The target is a single domain-containing protein from Muscinae flies, and the sequence used here may be one domain of it.

Target sequence: MFHKQYIVAILLLALLAPTIKARDFQSYGHKKHPTLDDHCYFKDHNLTIKVNETIFPTNIEDYCYKMFCRRFEDDYVIDVSFCPGATLVCGKRDYSKPFPECCGICE

The binder is a nanobody (VHH), starting from this sequence: QVQLVETGGGLVQPGGSLRLSCTASGFDFSLRIMNWVRQAPGKGLEWLSGIDGVFYVAYYADSVKGRFTISRDNAKNTLYLQMNSLQPDDTAVYFCARLNTSVDPDGKDYWGQGTQVTVSS

The two are predicted to dock like this:
């Protein structure tokens, strides 16, 4: 009995691991804030993010992202999570909401 | 006034390639998601690809993934579609579009006039 339960749990974890999909994700270097220490800066919308902090910008059309500022060696990096590609076409986005709620849902 | 102008369509043989261009004006191109959509003869509109302006993340319909590549040059306000391995089923009018993705009911779609692509022996 215990052997079968462990095997099922291991198999479920193995099945879940292949089906757990990371959100679309990319990292962008050279994002040091021009005047503030320990901050990233994203110029396109004048976004300032403290190192080791995450922001979820709202009320910007076409802008539904999770953005995280970190250091890497002497550089400042912003990690950006994106909505799944399918939601671009079939889902309506609500830019008043933070990521991931702004992404919309495909039916 | 939003204007989108497509160029680069034409006649190609099966297996051939074309590069479409779309020049944009009248809005901040660099901040907008841009799209390619096609309409084959007697068919509805088919979304092909989209690309965000800020992070250049590209998205593709399964029907063209691996064969088509969307790109943009924000300095030139220009959107591109590189089409490879073209087949007769790719024959269509190809539109550059800024599509409303929002739940906002007042959002608008903006379209170019389209460019004809014909894939034929």
């Amino acid at each position: 009995m215990f052997h079968k339960q462990y095997i099922v749990a291991i198999l479920l974890l193995a099945l879940l691991a292949p089906t757990i999909k990371a959100r679309d994700f990319q990292s962008y270097g050279h994002k040091k804030h021009p005047t503030l220490d320990d901050h990233c800066y994203f110029k396109d919308h004048n976004l300032t993010i403290k190192v080791n902090e995450t922001i979820f910008p709202t009320n910007i059309e076409d802008y539904c992202y999770k953005m995280f500022c970190r250091r890497f060696e002497d550089d400042y990096v912003i990690d950006v999570s994106f909505c799944p590609g399918a939601t671009l076409v079939c889902g309506k986005r609500d830019y008043s909401k933070p990521f991931p709620e702004c992404c919309g849902i495909c039916e | 006034q939003v204007q989108l102008v497509e160029t680069g369509g034409g006649l190609v043989q099966p297996g051939g390639s074309l590069r479409l261009s779309c020049t944009a004006s009248g809005f901040d191109f660099s901040l907008r998601i841009m799209n390619w959509v096609r309409q084959a003869p007697g068919k509805g509109l088919e979304w092909l690809s989209g690309i965000d302006g800020v992070f250049y993340v590209a998205y593709y319909a399964d029907s063209v993934k691996g064969r088509f590549t969307i790109s943009r040059d924000n300095a030139k306000n220009t959107l591109y579609l590189q089409m490879n391995s073209l087949q007769p089923d790719d024959t269509a009018v190809y539109f550059c579009a800024r599509l409303n993705t929002s739940v906002d009911p007042d959002g608008k779609d903006y379209w170019g006039q389209g460019t004809q692509v014909t894939v034929s022996s």

The site on the target combines aromatic residues (Y28, F42, Y63, Y65, F82), acidic loop residues (D44, E61, D62) and a stretch of helix and loop from G85 to Y95. Both chains are numbered sequentially, without an antibody numbering scheme. All structures and outcomes here are computed predictions, untested by experiment. Each mutant is made from, and compared with, the baseline, meaning the best design so far.

## Mutant 1

Problem: What does Y59->Q do in the binder's CDR2?

Solution: Y59->Q leaves predicted binding about the same. Glutamine keeps tyrosine's contacts with target G85 and L88 but loses P84, while binder T101 loses a hydrogen bond to target D62. The ring seems dispensable here. The starting design remains the baseline.

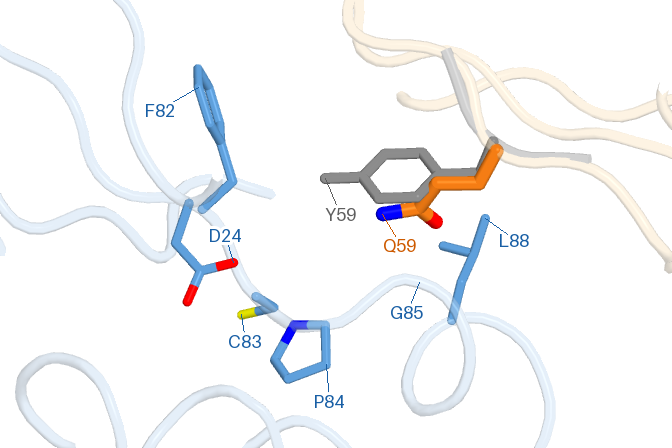
Y59->Q near target P84, G85 and L88, with the old side chain gray, the new one orange and target residues blue. These views use one predicted model apiece and draw its polar contacts as dashes; the text goes by what most predictions agree on, which may be fewer bonds.

## Mutant 2

Problem: How does the binder fare with I33->L + N35->S in CDR1?

Solution: The pair is expected to hurt. In the baseline, I33 rests against target D62 and L88, with a backbone hydrogen bond to D62, while N35 only grazes L88. The mutant cannot be placed reliably on the target, so its contacts offer no explanation.

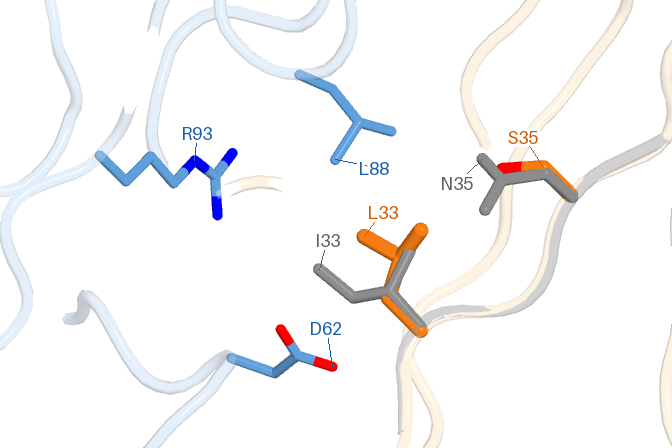
I33->L, overlaid on the baseline pose, near target D62, L88 and R93.

## Mutant 3

Problem: What follows from V54->S in CDR2?

Solution: With V54->S, the design is predicted to bind far better and becomes the baseline. Valine sits against target F42, D44 and Y63. Serine still touches both rings and adds hydrogen bonds to D44 and Y63, so a small hydroxyl group probably suits this partly polar spot. The gain comes despite lost hydrogen bonds from binder F55 to target Y28 and from binder T101 to target D62 and Y95.

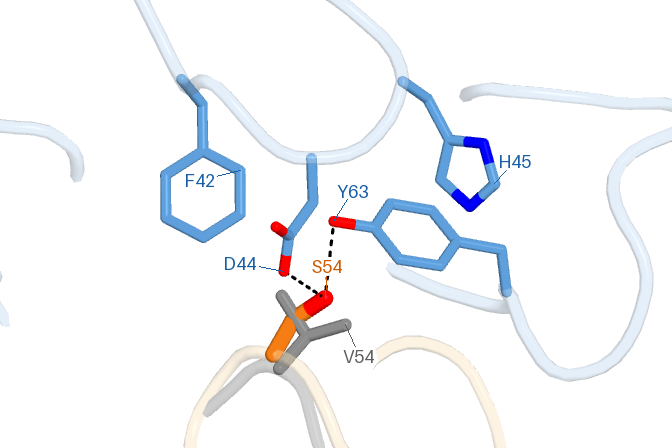
V54->S among target F42, D44, H45 and Y63.

## Mutant 4

Problem: L31->D puts an acid in CDR1. With what effect?

Solution: L31->D is expected to make little difference, and the baseline keeps leucine. Packing against target D44 and H45 gives way to glancing contacts with H45, E61 and D62, and binder S54 loses its hold on target Y63. The contacts do not explain why these losses are tolerated.

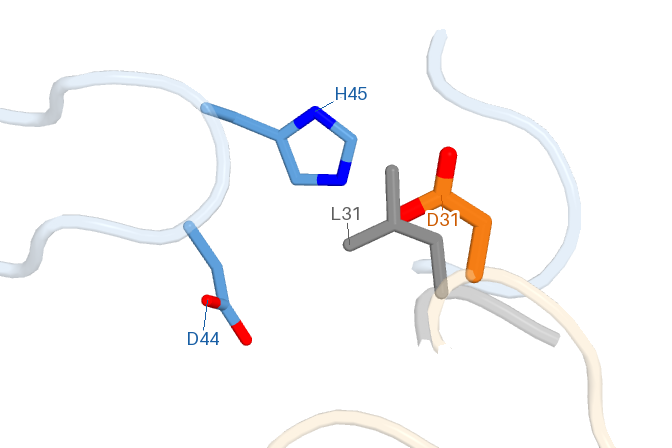
L31->D beside target D44 and H45.

## Mutant 5

Problem: What happens when I33->R adds a positive charge to CDR1?

Solution: This mutant is predicted to bind worse. Arginine keeps the backbone hydrogen bond to target D62 and the contact with L88, but no longer packs against D62 and lies near target R93. Repulsion between the arginines may contribute, and a restored hydrogen bond from binder T101 to target Y95 does not compensate.

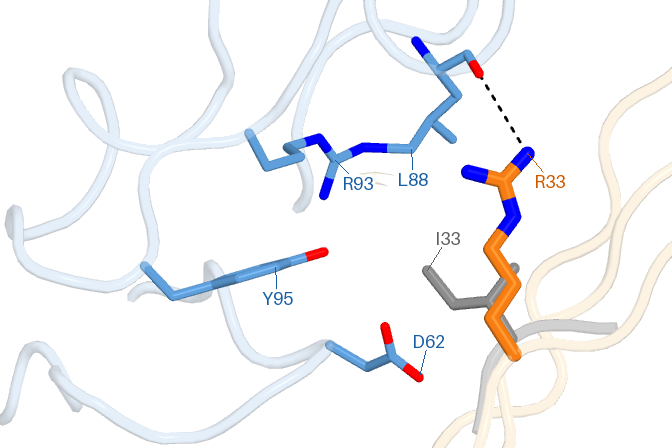
I33->R with target D62, L88, R93 and Y95.

## Mutant 6

Problem: How does S54->M compare with the baseline?

Solution: S54->M is expected to hurt greatly. Methionine touches target F42, D44, H45 and Y63, but gives up serine's hydrogen bonds to D44 and Y63. Those bonds seem worth more than wider packing, even with binder T101 again bonding to target D62 and Y95.

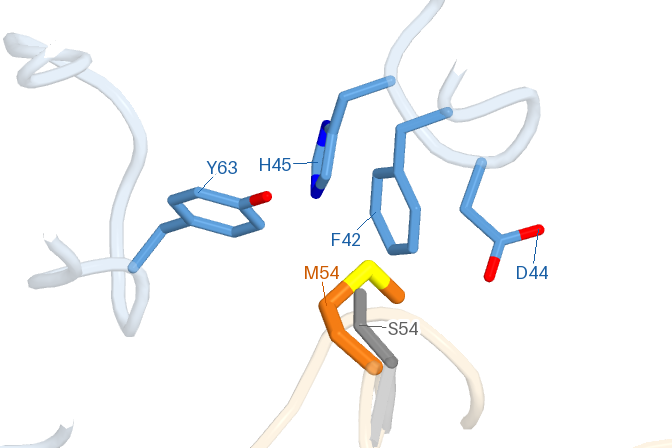
S54->M among target F42, D44, H45 and Y63.

## Mutant 7

Problem: What comes of F55->L + T101->E, in CDR2 and CDR3?

Solution: The mutant is predicted to bind far worse and has no dependable pose. Baseline F55 nestles among target Y28, F42, Y65, V80 and F82, while T101 pairs backbone to backbone with target R93. Leucine may fill the aromatic patch poorly, or glutamate may be repelled by target D62, but the effects cannot be separated.

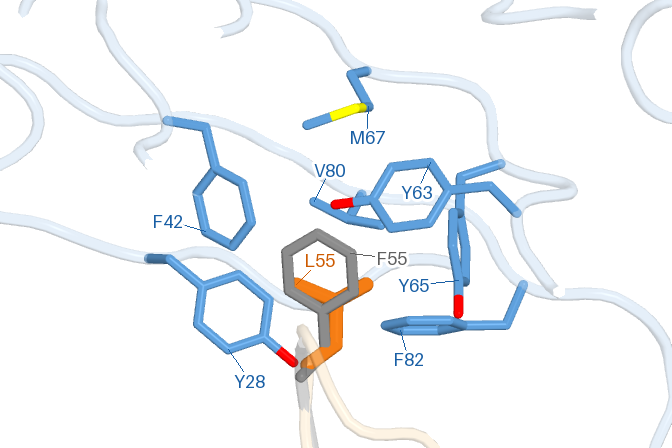
F55->L, overlaid on the baseline pose, near target Y28, F42, Y65, V80 and F82.

## Mutant 8

Problem: What would you expect from S54->T + S102->L?

Solution: Together they are expected to hurt badly. Binder S54 bonds to target D44 and Y63, and S102 in CDR3 lies against target R93 and Y95, but their replacements' contacts are too uncertain to read. Threonine retains a hydroxyl, so its extra methyl group or the bulkier leucine could be responsible.

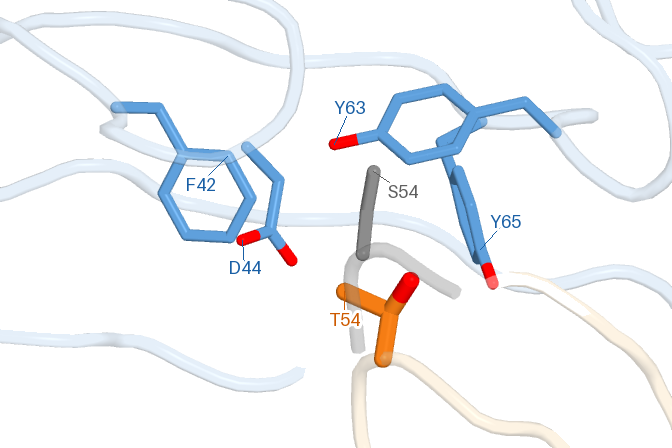
S54->T with target F42, D44, Y63 and Y65.

## Mutant 9

Problem: How does CDR2 respond to F55->D?

Solution: With F55->D, the design is predicted to bind far worse, and no trustworthy complex emerges. Phenylalanine contacts target Y28, F42, Y65, V80 and F82. A short, charged aspartate probably cannot cover that largely nonpolar surface and would be costly to bury.

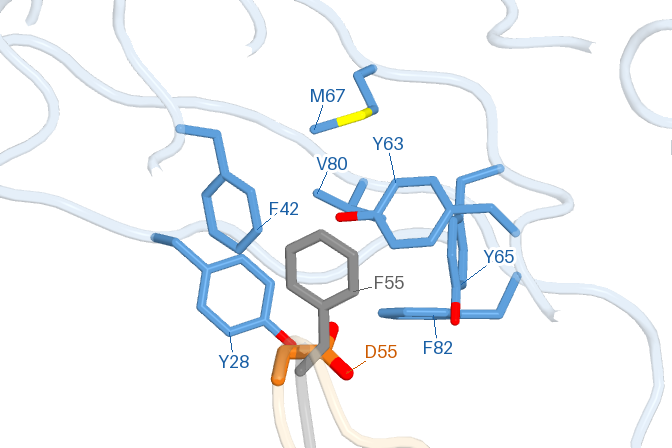
F55->D, overlaid on the baseline pose, facing target Y28, F42, Y65, V80 and F82.

## Mutant 10

Problem: What is the effect of S54->Y + S102->K?

Solution: This combination is expected to hurt greatly. Tyrosine bonds to target H45, but serine's bonds to D44 and Y63 and its contact with F42 disappear. Binder L31 also loses target D44 and H45, which suggests crowding. Lysine merely brushes target K92, whereas S102 rests on R93 and Y95, so either change could contribute.

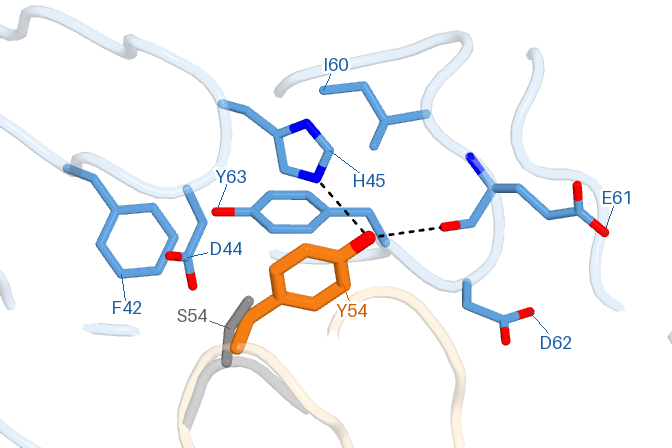
S54->Y near target F42, D44, H45 and Y63.

## Mutant 11

Problem: I33->Y + F55->W enlarges side chains in CDR1 and CDR2. What results?

Solution: The mutant is predicted to bind far worse. Its placement is uncertain, leaving no clear counterpart to the contacts of binder I33 with target D62 and L88, or of F55 with the aromatic patch. Either larger side chain might fit poorly.

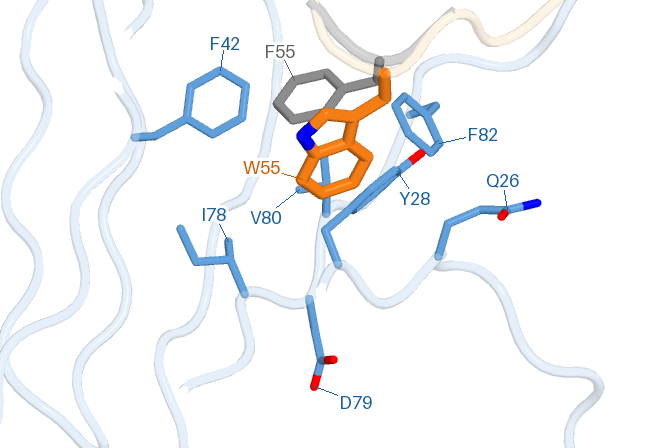
F55->W, overlaid on the baseline pose, near target Y28, F42, V80 and F82.

## Mutant 12

Problem: Where does I33->F + S102->R leave the design?

Solution: The pair is expected to hurt severely. Phenylalanine preserves isoleucine's contacts with target D62 and L88. Arginine touches target D94 instead of R93 and Y95, and neighbouring binder V103 loses its contact with target K92 and its backbone bond to R93. This points toward a disturbed CDR3, though neither change is isolated.

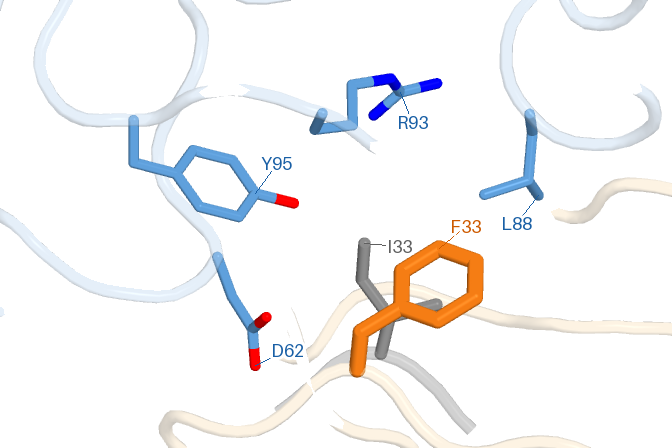
I33->F with target D62, L88, R93 and Y95.

## Mutant 13

Problem: How does Y59->F + V103->R, in CDR2 and CDR3, fare?

Solution: This mutant is predicted to bind better, and both changes join the baseline. Phenylalanine keeps the contacts with target G85 and L88. Arginine, like valine, touches target K92 and D94 and pairs with the R93 backbone, but adds a backbone bond to G91. Hydrogen bonds also form from binder F55 to target Y28 and from binder T101 to target D62 and K92. Longer backbone pairing may explain the gain, although neither change can take sole credit.

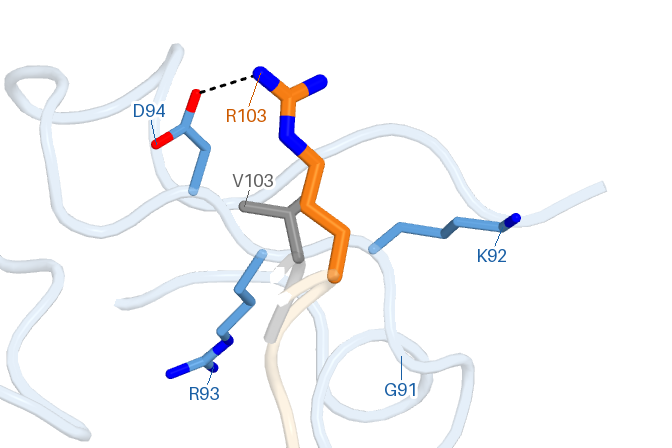
V103->R alongside target G91, K92, R93 and D94.

## Mutant 14

Problem: What do the CDR3 lysines of L99->K + R103->K do?

Solution: They are expected to hurt greatly. Binder position 99 stays marginal, grazing target L88 and G91 instead of V89. K103 has no stable contact, so arginine's backbone bonds to target G91 and R93 and its packing are gone. Binder S54 also loses target Y63, and F55 its bond to Y28. Keeping a positive charge at 103 is apparently not enough in this pair.

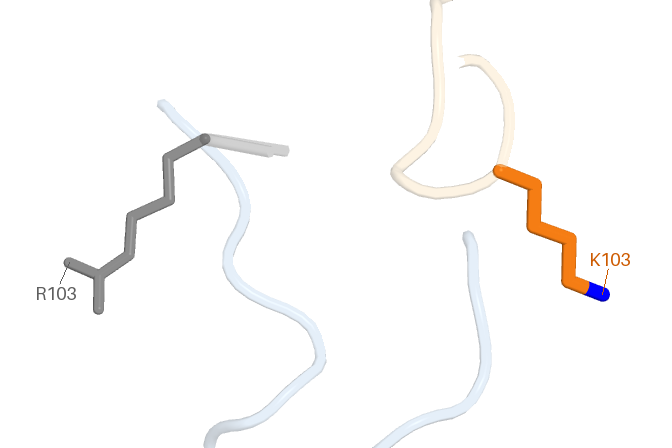
R103->K, with the baseline binder overlaid on the mutant's pose and no target residue near enough to draw.

## Mutant 15

Problem: What happens with S30->G + T101->N, in CDR1 and CDR3?

Solution: The pair is expected to help, and it is carried into the baseline. Binder position 30 only skims target D44, before and after. Asparagine keeps threonine's hydrogen bonds to target D62 and Y95, its contact with L88 and its backbone pairing with K92 and R93. It adds packing against R93 and Y95, and binder S102 regains contact with R93. A snugger CDR3 is a plausible reason, but glycine's flexibility may also matter.

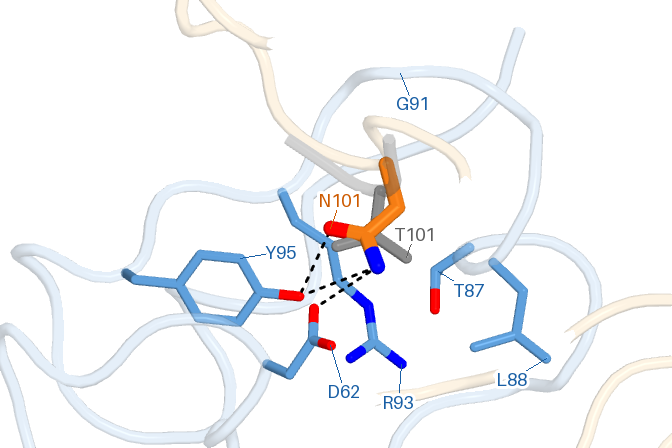
T101->N among target D62, L88, R93 and Y95.

## Mutant 16

Problem: What does S54->I do to this baseline?

Solution: With S54->I, it is predicted to bind far worse. Isoleucine touches target F42, D44 and Y63, as the original valine does, but cannot make serine's side-chain hydrogen bonds. Binder L31 also loses contact with target D44. Again, the spot appears to prefer something small and polar.

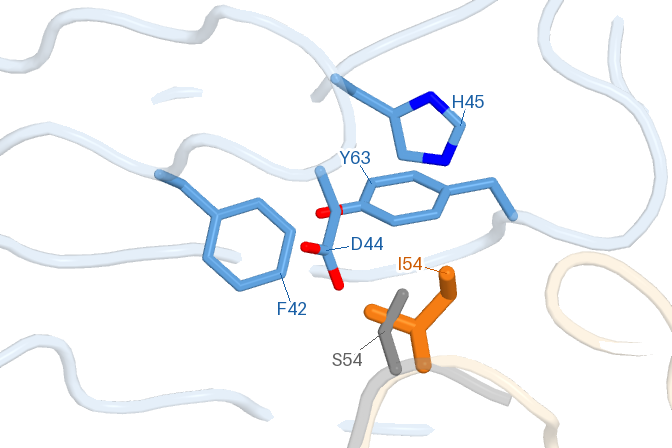
S54->I among target F42, D44, H45 and Y63.

## Mutant 17

Problem: How does R32->Y + F55->Y, in CDR1 and CDR2, turn out?

Solution: The pair is expected to hurt badly, and the mutant has no reliable pose. Replacing R32 removes the charge behind its salt bridges to target E61 and D62, while tyrosine at 55 adds a hydroxyl that the aromatic patch may not accommodate. Either could account for the result.

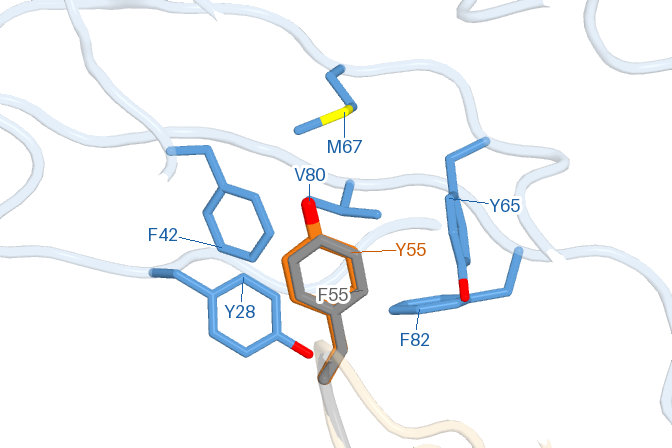
F55->Y, overlaid on the baseline pose, near target Y28, F42, Y65, V80 and F82.

## The final design

The best design is mutant 15, which carries S30->G + V54->S + Y59->F + T101->N + V103->R. It is predicted to bind far better than the starting nanobody, with a confidently modelled interface.

Final sequence: QVQLVETGGGLVQPGGSLRLSCTASGFDFGLRIMNWVRQAPGKGLEWLSGIDGSFYVAFYADSVKGRFTISRDNAKNTLYLQMNSLQPDDTAVYFCARLNNSRDPDGKDYWGQGTQVTVSS

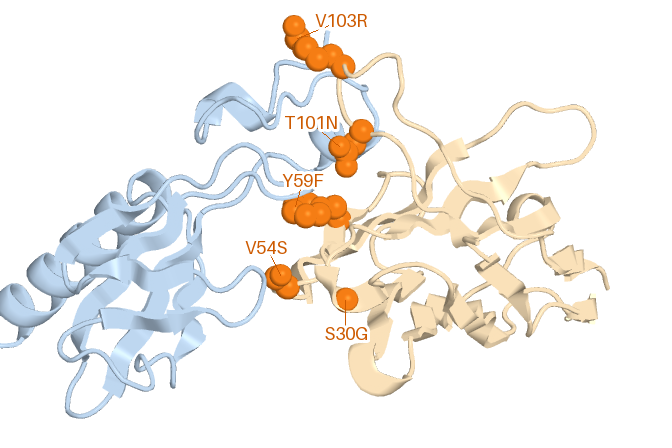
The final complex, with the target pale blue, the binder pale orange and side chains that differ from the start as orange spheres.

## What this target wants

In the binder's CDR2, the predictions favor serine at 54, small and able to hydrogen-bond to target D44 and Y63, and phenylalanine at 55 against the aromatic patch. Binder D52 and V57, never varied, contact target Y65 and F82 respectively. In CDR1, they favor keeping R32 beside target E61 and D62, and I33 against D62 and L88. Binder positions 31 and 59 appear more tolerant.

In CDR3, they favor N101, S102 and R103, a stretch that pairs with the backbone of target G91 to R93, although N101 and R103 are each tested only alongside another change.

The predictions argue against hydrophobic or bulky residues at binder position 54, an acid at 55 and a positive charge at 33. Every mutant that replaces F55 or enlarges S102 is also predicted to bind far worse, though most of that evidence comes from paired changes.